The binder covers a patch of strands and connecting loops, bordered by helices, on a winged helix-turn-helix domain-containing protein from Halorubrum. It is an antibody Fv, made of heavy and light variable domains. Every structure and binding outcome here is a computational prediction, and nothing has been measured.

Target sequence: MRRSGDWMVLVDDRVLEYLREKETGSPTEMMNEGPIRYSSQYIGRRCKKLEEEELVRHLGNGVYAITKDGEAYLEGRLDTEN

Starting binder: VH: QVQLVQSGAEVKKPGSSVKVSCKASGGTISKNLISWVRQAPGQGLEWMGWIFQELDLKNYAQKFQGRVIITADESSNTAYMELNSLKSEDTAVYYCAKNVNIDDEDDDDDDVSTFPIWGQGTMVTVSS VL: DIVLTQTPLSLPVSLGDQASISCRSSQSDQSLSLSDSLHWYLQKPGQSPKLLIYKVSNRLSGVPDRFSGSGSGTDFTLKISRVEAEDLGVYFCSQSDGGLKQTFGAGTKLELK

Predicted starting complex, target first:
């Protein structure tokens, strides 16, 4: 069971799930290829927040990858509350 | 300021291997994407692959899959590119490049830009 | 994989001329933001490539304003409004996909007539 902090929104889980499956991805790819039907701009803001919390890493050119902490969150091994 | 310094020129025989080093003097190799690109004499640039060591991620160009090994050593802040089973057509200048983020305050806050910082290049000559 | 086609491959000019270099991407998939990764480089003899323009149209700090980039979709252009001797060399476009696989154009040699 995932333990989500108050700062997290549902899109964050969908972003992390996308990156776990695809290894890498941009907000534009997530908008067009994933189940997430938000703007790439909004997804990009969530990616920046997720990176501040060290759940993803920016690789370059707007492309992100999930970190070990991001994987741990998805598996219920990390609590992001606070 | 980040600076990438590569190992010196090498002359190799067909069938042998070469390992080129790329040392960063500022910034961290393991926490940045490091790319390898080569340029045969009088020719264009050809991407070989990249490494992002922190996340244990690599991507090789299909042409080099099975012949190229890209690694990094955090303790020496150095990336390496090894090319095996060398042929005369592997004669080229080999470059490393490190992506750095541009903090683009004039653009939309949702966009992230990067550009590479290049090493000086390493000439590898494969001749019999 | 992306293929970048540059035209012309050789561009002879006189100093003071306007120069225009085209880069066409084989990737037309709108699911990727190709403008985030379309860059222009200048390489002078014996040197590594130097970035001039990033994200289609943004000049890197220190690049003269006579350089401008434009384009969208699959068609991109680098213009030099008044060519100077220091502008001579080989120009490359580059683009990367969502897996950060890089592709380079074959290059355009800007040279004196």
């Amino acid at each position: 069971m995932r333990r989500s902090g108050d700062w997290m929104v549902l899109v964050d889980d969908r972003v992390l799930e996308y990156l776990r499956e695809k290894e890498t991805g941009s907000p534009t790819e997530m908008m067009n290829e994933g189940p997430i039907r938000y703007s790439s701009q909004y997804i990009g803001r969530r990616c920046k927040k997720l990176e501040e919390e060290e759940l993803v890493r920016h690789l370059g050119n707007g492309v992100y990858a999930i970190t070990k902490d991001g994987e741990a969150y998805l598996e219920g091994r990390l609590d992001t509350e606070n | 300021q980040v600076q990438l310094v590569q190992s010196g020129a090498e002359v190799k025989k067909p069938g042998s291997s070469v390992k080129v080093s790329c040392k960063a003097s500022g910034g961290t190799i393991s926490k940045n994407l490091i790319s390898w690109v080569r340029q045969a004499p009088g020719q264009g640039l050809e991407w070989m692959g990249w490494i992002f060591q922190e996340l244990d991620l690599k991507n090789y160009a299909q042409k080099f899959q099975g012949r190229v090994i890209i690694t990094a050593d955090e303790s020496s802040n150095t990336a390496y590119m090894e090319l095996n089973s060398l042929k005369s057509e592997d004669t080229a200048v080999y470059y490393c490049a490190k992506n750095v983020n541009i903090d683009d305050e004039d653009d939309d806050d949702d966009d992230v830009s990067t550009f590479p910082i290049w090493g000086q290049g390493t000439m590898v000559t494969v001749s019999s | 994989d992306i293929v970048l086609t540059q035209t012309p491959l050789s561009l002879p000019v006189s100093l003071g001329d306007q120069a225009s270099i085209s880069c066409r991407s084989s990737q037309s998939d709108q699911s990727l933001s190709l403008s985030d990764s379309l860059h222009w480089y200048l390489q002078k003899p014996g040197q590594s490539p130097k970035l001039l323009i990033y994200k289609v149209s943004n000049r890197l700090s220190g690049v003269p304003d006579r350089f401008s980039g434009s384009g969208s979709g699959t068609d991109f252009t680098l213009k030099i409004s008044r060519v100077e001797a220091e502008d001579l060399g080989v120009y490359f476009c580059s683009q990367s996909d969502g897996g950060l696989k890089q592709t380079f154009g074959a290059g355009t040699k800007l040279e004196l007539k």

Residues are numbered sequentially along each chain. At the start, heavy F52 lies against target R57 and L59, heavy E54 forms a salt bridge with target R57, and light L100 rests on target L59 and V63. Heavy T114, light S37 and light S96 meet the target loop at N61. Each trial mutates the best design so far, called the incumbent, and is compared with it.

Could you tell me whether light G98I improves affinity for the target?

No, predicted affinity is steady, and the starting design stays. In CDR-L3, the glycine's backbone hydrogen bond to target T24 gives way to isoleucine packing against target E29. The pose also shifts, and heavy D110 loses its salt bridge to target R45, so gains and losses may cancel.

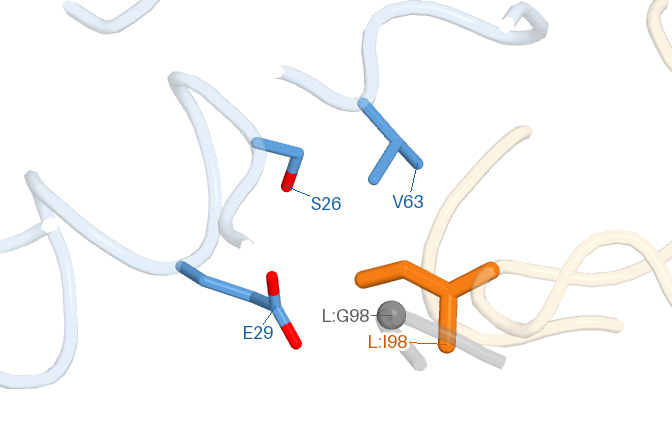
Light G98I, with the old residue in gray, the new one in orange and target S26, E29 and V63 in blue. These views use one predicted model apiece and draw its polar contacts as dashes; the description keeps to bonds found in a majority of the models.

Would heavy K31R + light G98T disrupt binding to the target?

No, the pair is predicted to enhance binding, and both mutations are carried forward. Heavy K31 in CDR-H1 has no stable partner, whereas arginine forms a salt bridge with target E54 and lies against target R57 despite their like charges. Light T98 trades the backbone bond to target T24 for packing and a hydrogen bond with target E29. Either mutation, or both, could account for the gain.

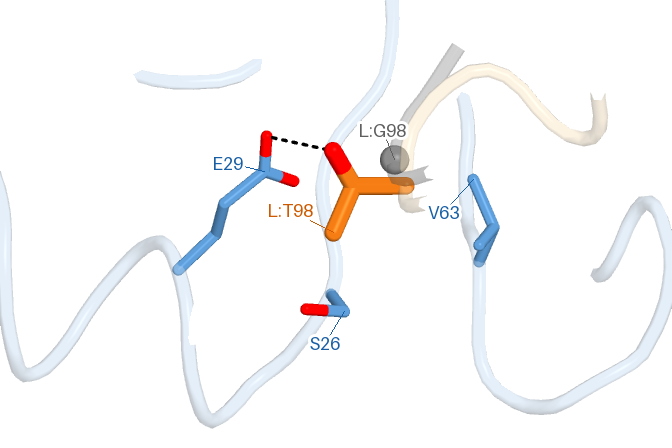
Light G98T beside target S26, E29 and V63.

How would you characterise the binding outcome of heavy E54K + heavy D109T?

Modelled binding is impaired, and neither mutation is kept. Lysine at heavy 54 in CDR-H2 gives up the salt bridge to target R57 and only grazes target K68, while heavy 109 stays on the fringe near target K48. The pose shifts, and heavy R31 loses its bridge to target E54. The charge reversal is the likelier cause, though it is not tested alone.

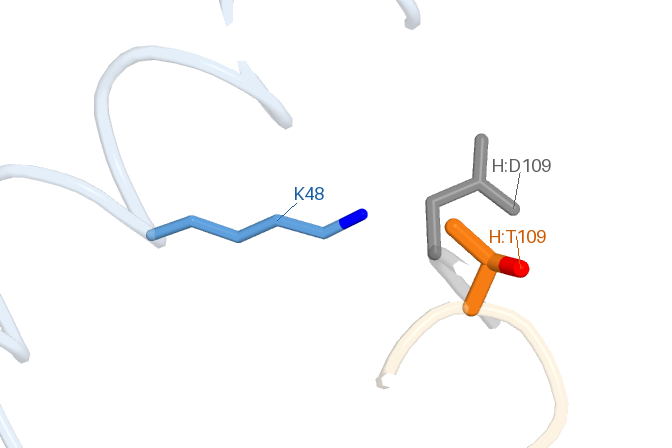
Heavy D109T near target K48, with the old binder laid onto the new pose.

What happens to binding when the binder carries heavy V112Q?

Binding is expected to stay level, so the incumbent remains. The valine in CDR-H3 touches target K48 and H58. Glutamine keeps the H58 contact, drops K48 and adds a hydrogen bond between its backbone and that of target G62, apparently an even exchange.

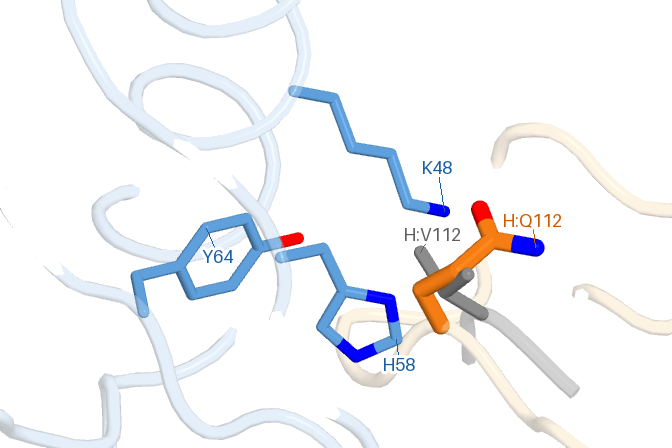
Heavy V112Q with target K48, H58 and Y64.

Would the heavy D109F + light L100S variant be preferred over the incumbent?

No, the incumbent is predicted to bind far better. Phenylalanine settles against target R45 and K48, where the aspartate makes little contact, but the small, polar serine cannot reproduce the leucine's packing with target L59 and V63. Losing that hydrophobic cover plausibly outweighs the new contacts, although the phenylalanine may carry a cost too.

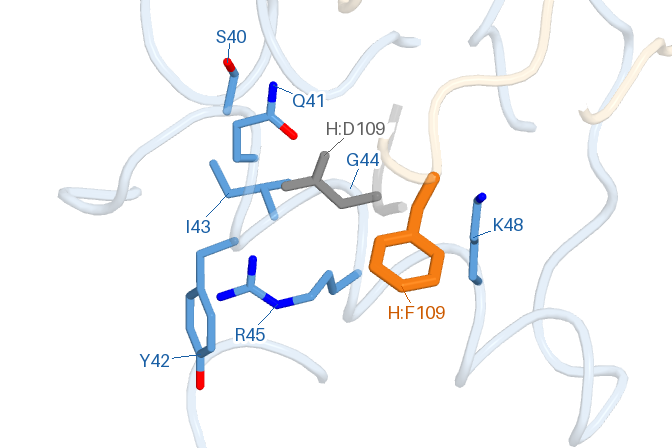
Heavy D109F among target residues including Q41, R45 and K48.

Would you please tell me where heavy N32S + light S37F stands relative to the incumbent?

It is ahead in predicted binding and becomes the new incumbent. Heavy 32 has no lasting target contact before or after. Light 37 in CDR-L1 meets target N61 in both forms, and an aromatic ring may offer that loop residue a broader surface than serine does. An indirect contribution from heavy N32S remains possible.

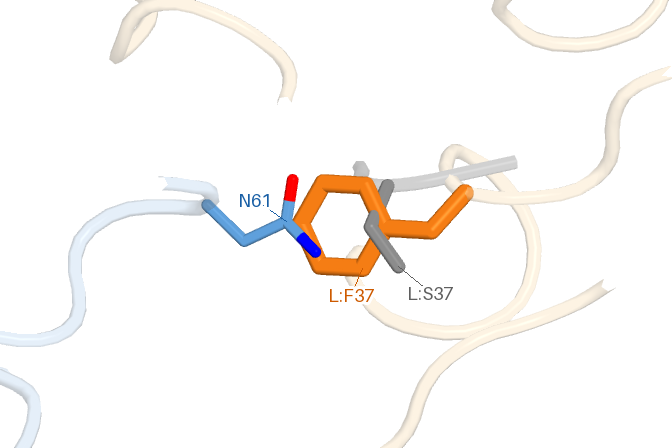
Light S37F next to target N61.

Could you say whether heavy E54D improves this binder's affinity?

No, computed affinity drops, and glutamate stays. Both acids form a salt bridge with target R57, so the contacts alone do not explain the difference. Aspartate is one methylene shorter and may reach the arginine with poorer geometry.

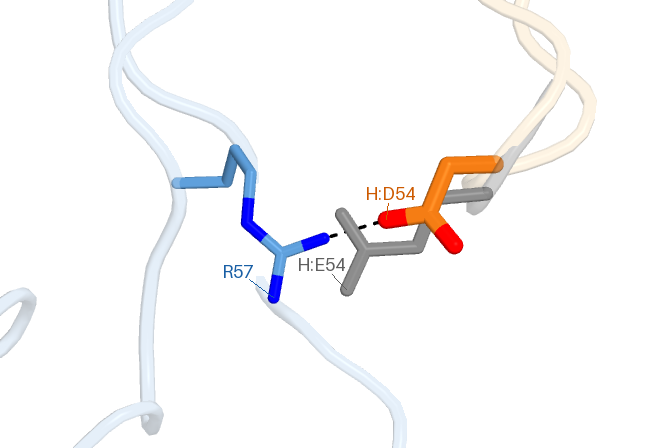
Heavy E54D beside target R57.

Would heavy D111Q disrupt binding?

No, binding looks undisturbed in the prediction, and the incumbent is retained. Both residues hydrogen-bond through their backbone to the backbone of target N61. That bond needs no particular side chain, which may be why losing the charge matters so little.

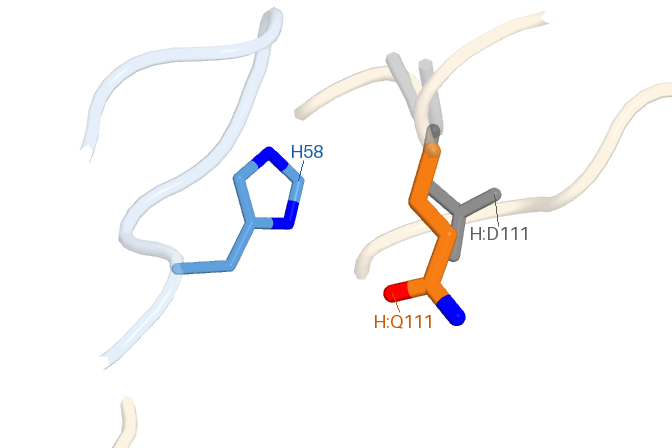
Heavy D111Q near target H58.

What is the binding outcome of heavy E54Q + heavy L57H?

Predicted binding is severely impaired, and the pair is discarded. Glutamine reduces the salt bridge with target R57 to a hydrogen bond. Nearby in CDR-H2, heavy L57 rests against target E23, whereas histidine only brushes target E23 and A65. Heavy R31 also loses its bridge to target E54 and its packing with target R57, suggesting that these neighbouring contacts support one another.

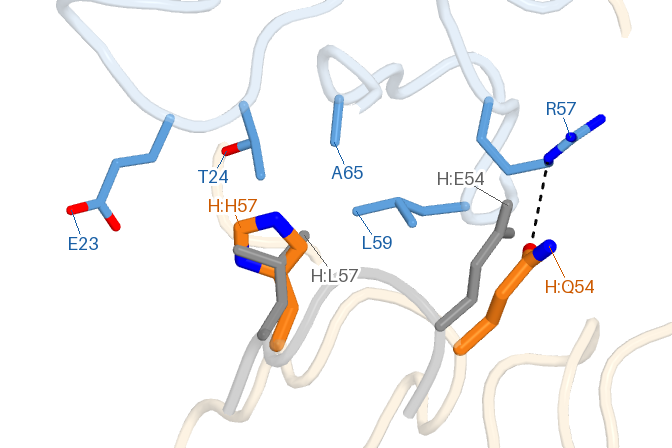
Heavy E54Q + heavy L57H with target E23, T24, R57, L59 and A65.

What happens to binding with heavy E54K + heavy L57F?

It is expected to deteriorate sharply, leaving the incumbent in place. Phenylalanine keeps contact with target E23 and extends to T24, but lysine finds no steady partner, and heavy R31 again loses its salt bridge and packing. A positive charge is a poor match for target R57, which probably explains part of the loss. The ring's own effect cannot be separated out.

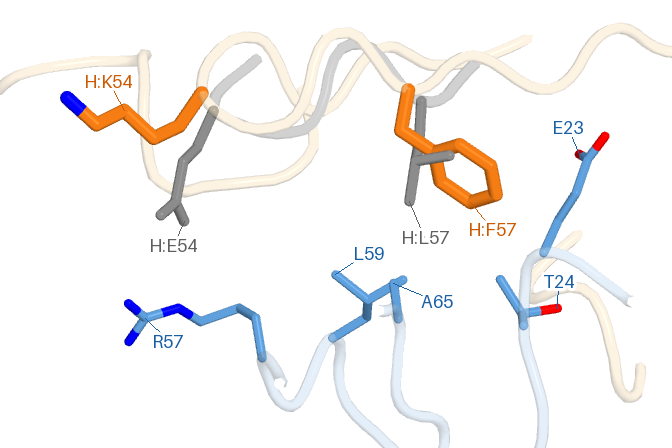
Heavy E54K + heavy L57F with target E23, T24, R57, L59 and A65.

Would light T98V + light L100S be preferred over the incumbent for engaging the target?

No, modelled binding is far better for the incumbent. Valine touches target E29 but lacks threonine's hydrogen-bonding hydroxyl. Serine replaces the leucine's packing against target L59, N61 and V63 with a faint touch on V63, and heavy D111 and S113 lose their hydrogen bonds to target N61. Both pairs containing light L100S fare very poorly, which points to that mutation without isolating it.

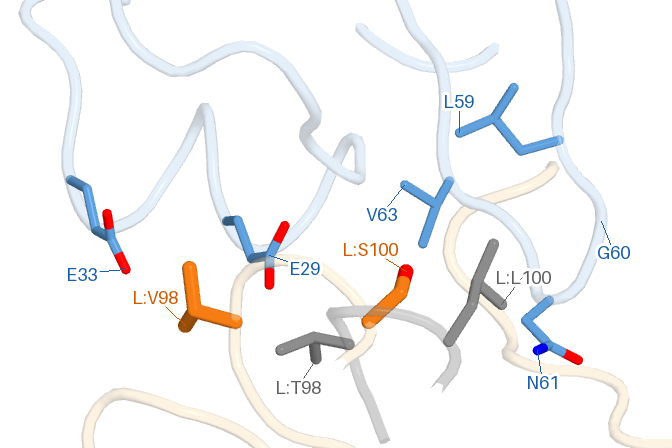
Light T98V + light L100S with target residues including E29, L59, N61 and V63.

Where does heavy L57W + heavy D110Q stand relative to the incumbent?

It falls far behind in predicted binding and is dropped. In the incumbent, heavy L57 meets target E23 and heavy D110 meets target G62. The variant cannot be placed reliably on the target, so its contacts offer no explanation. Crowding by the bulky tryptophan is only a guess.

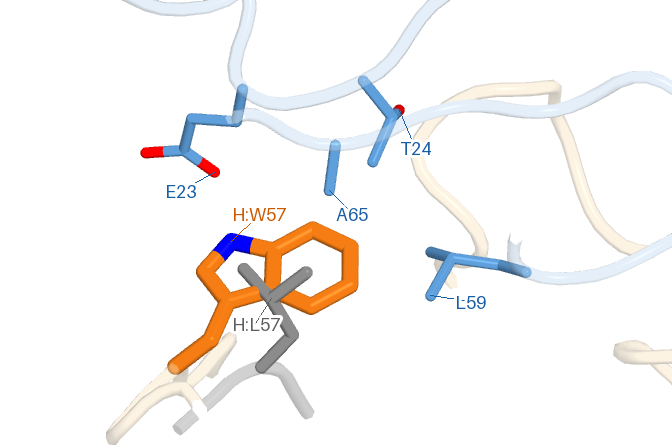
Heavy L57W with target E23, T24, L59 and A65.

May I ask whether light L100I improves affinity for the target?

No, predicted affinity falls, and leucine is kept. Isoleucine still lies against target L59 and V63, but touches G60 in place of N61. The two side chains are equal in size and similarly hydrophobic, so the result suggests that shape matters, with a branch next to the backbone fitting less well.

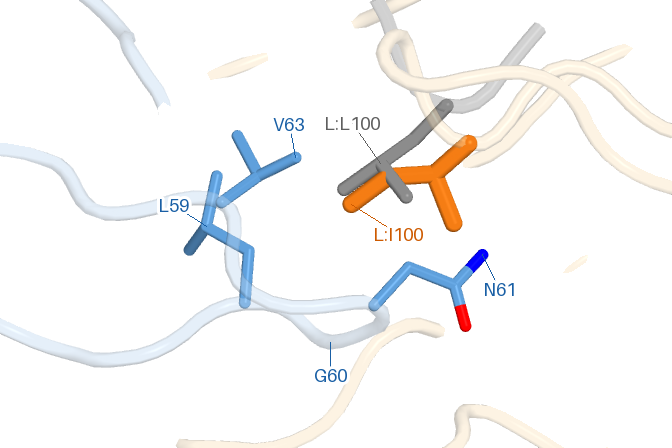
Light L100I beside target L59, G60, N61 and V63.

Would heavy L57Q disrupt binding to the target?

Yes, computed binding is badly disrupted, and the incumbent stands. The leucine's packing against target E23 dwindles to glancing contacts with E23 and T24, and heavy D110 comes away from target G62. This single mutation shows that heavy 57 matters in its own right. Glutamate has a nonpolar stem below its charged tip, and leucine may fit against it better than a flexible amide does.

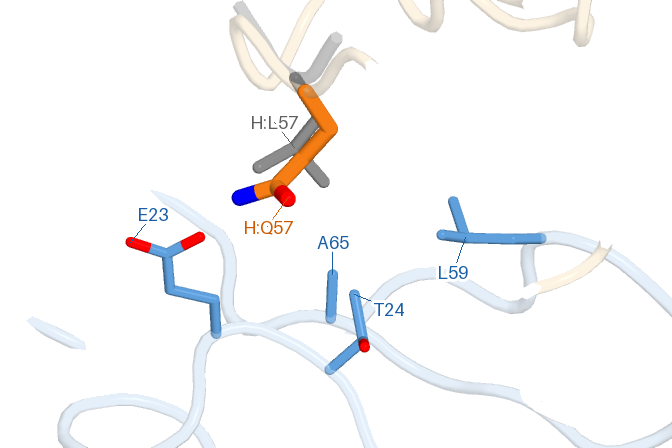
Heavy L57Q with target E23, T24, L59 and A65.

How would you describe the binding outcome of light G99S?

Predicted binding is essentially unchanged, so the mutation is not adopted. Neither residue holds a contact with the target. Its neighbours gain some, light D97 a backbone hydrogen bond to target N61 and light L100 packing with target G60, but these bring no clear benefit.

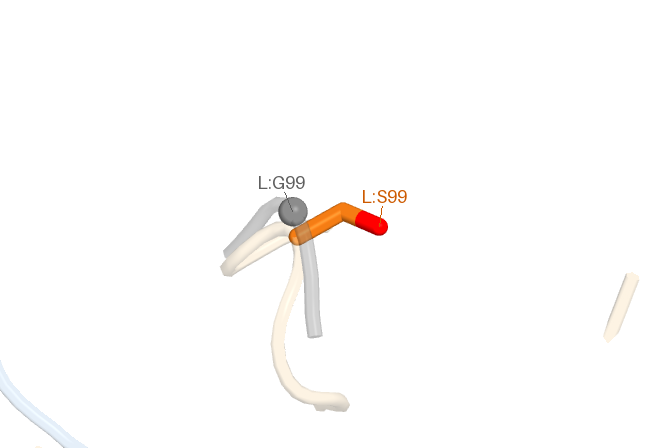
Light G99S, with no target residue close enough to be drawn.

What becomes of binding when the binder carries heavy E54L?

It is expected to deteriorate greatly, and glutamate stays again. Leucine cannot form a salt bridge and scarcely reaches target R57. Heavy R31 also loses its bridge to target E54 and its packing with target R57. With only one mutation involved, this supports the idea that heavy E54 helps hold the neighbouring contacts together, perhaps by offsetting the repulsion between the two arginines.

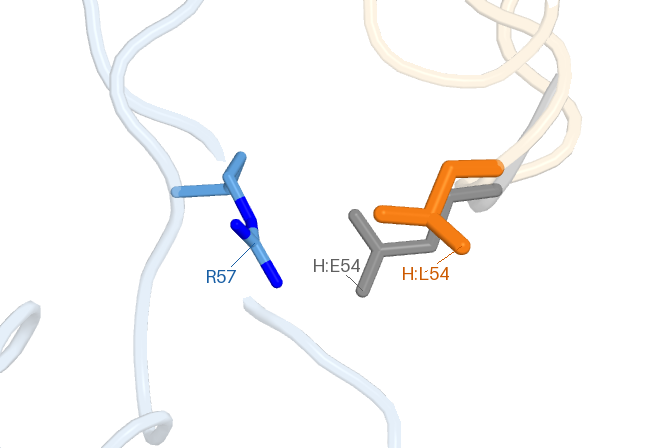
Heavy E54L beside target R57.

Would the heavy N101L variant be preferred over the incumbent?

Yes, it is predicted to bind better, and it takes over. In the incumbent, this CDR-H3 asparagine only skims target H58, L59 and G60, whereas leucine sits against G60. Glycine leaves its backbone exposed, and a nonpolar side chain may cover it well. Elsewhere, heavy D107 gains a backbone hydrogen bond to target K48 and light S96 loses its bond to target N61, so the effect may not be purely local.

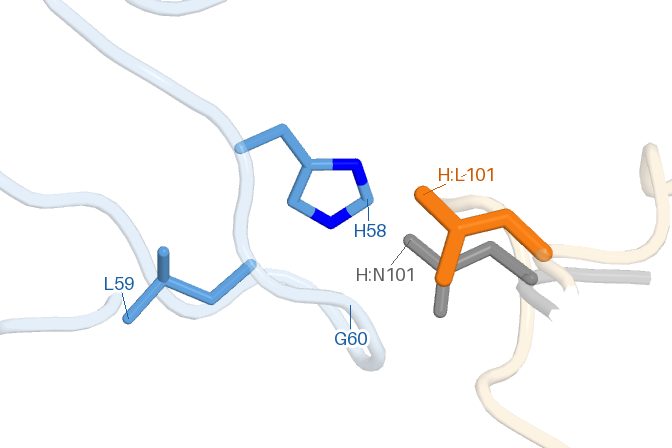
Heavy N101L with target H58, L59 and G60.

Which design is best overall?

It carries heavy K31R + N32S + N101L and light S37F + G98T. It is predicted to bind far better than the starting design, and its interface is modelled with confidence.

Final binder: VH: QVQLVQSGAEVKKPGSSVKVSCKASGGTISRSLISWVRQAPGQGLEWMGWIFQELDLKNYAQKFQGRVIITADESSNTAYMELNSLKSEDTAVYYCAKNVLIDDEDDDDDDVSTFPIWGQGTMVTVSS VL: DIVLTQTPLSLPVSLGDQASISCRSSQSDQSLSLSDFLHWYLQKPGQSPKLLIYKVSNRLSGVPDRFSGSGSGTDFTLKISRVEAEDLGVYFCSQSDTGLKQTFGAGTKLELK

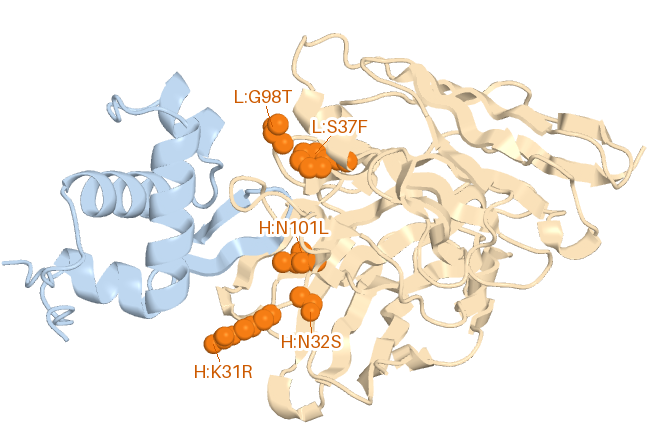
The whole final complex, with the target in pale blue, the binder in pale orange and the side chains that differ from the start as orange spheres.

What does this target want from a binder?

Around target R57, the predictions favor glutamate at heavy 54, where both charge and reach seem to count. Heavy F52, never varied, covers target R57 and L59, and arginine at heavy 31 bridges to target E54.

Across the rest of the patch they favor well-fitted nonpolar side chains: leucine at light 100 against target L59, N61 and V63, at heavy 57 against target E23, and at heavy 101 against target G60. Target N61 also takes phenylalanine at light 37 and backbone hydrogen bonds from CDR-H3. Heavy R31, heavy S32, light F37 and light T98 are supported only as members of pairs, and neither S32 nor T98 is among the final design's main contacts.

Glutamine at heavy 111 or 112 and serine at light 99 look tolerated but bring no clear gain. The predictions argue against shortening, neutralising or reversing the acid at heavy 54, against serine or even isoleucine at light 100, and against a polar replacement at heavy 57, where aromatic residues, tried only in pairs, show no advantage either.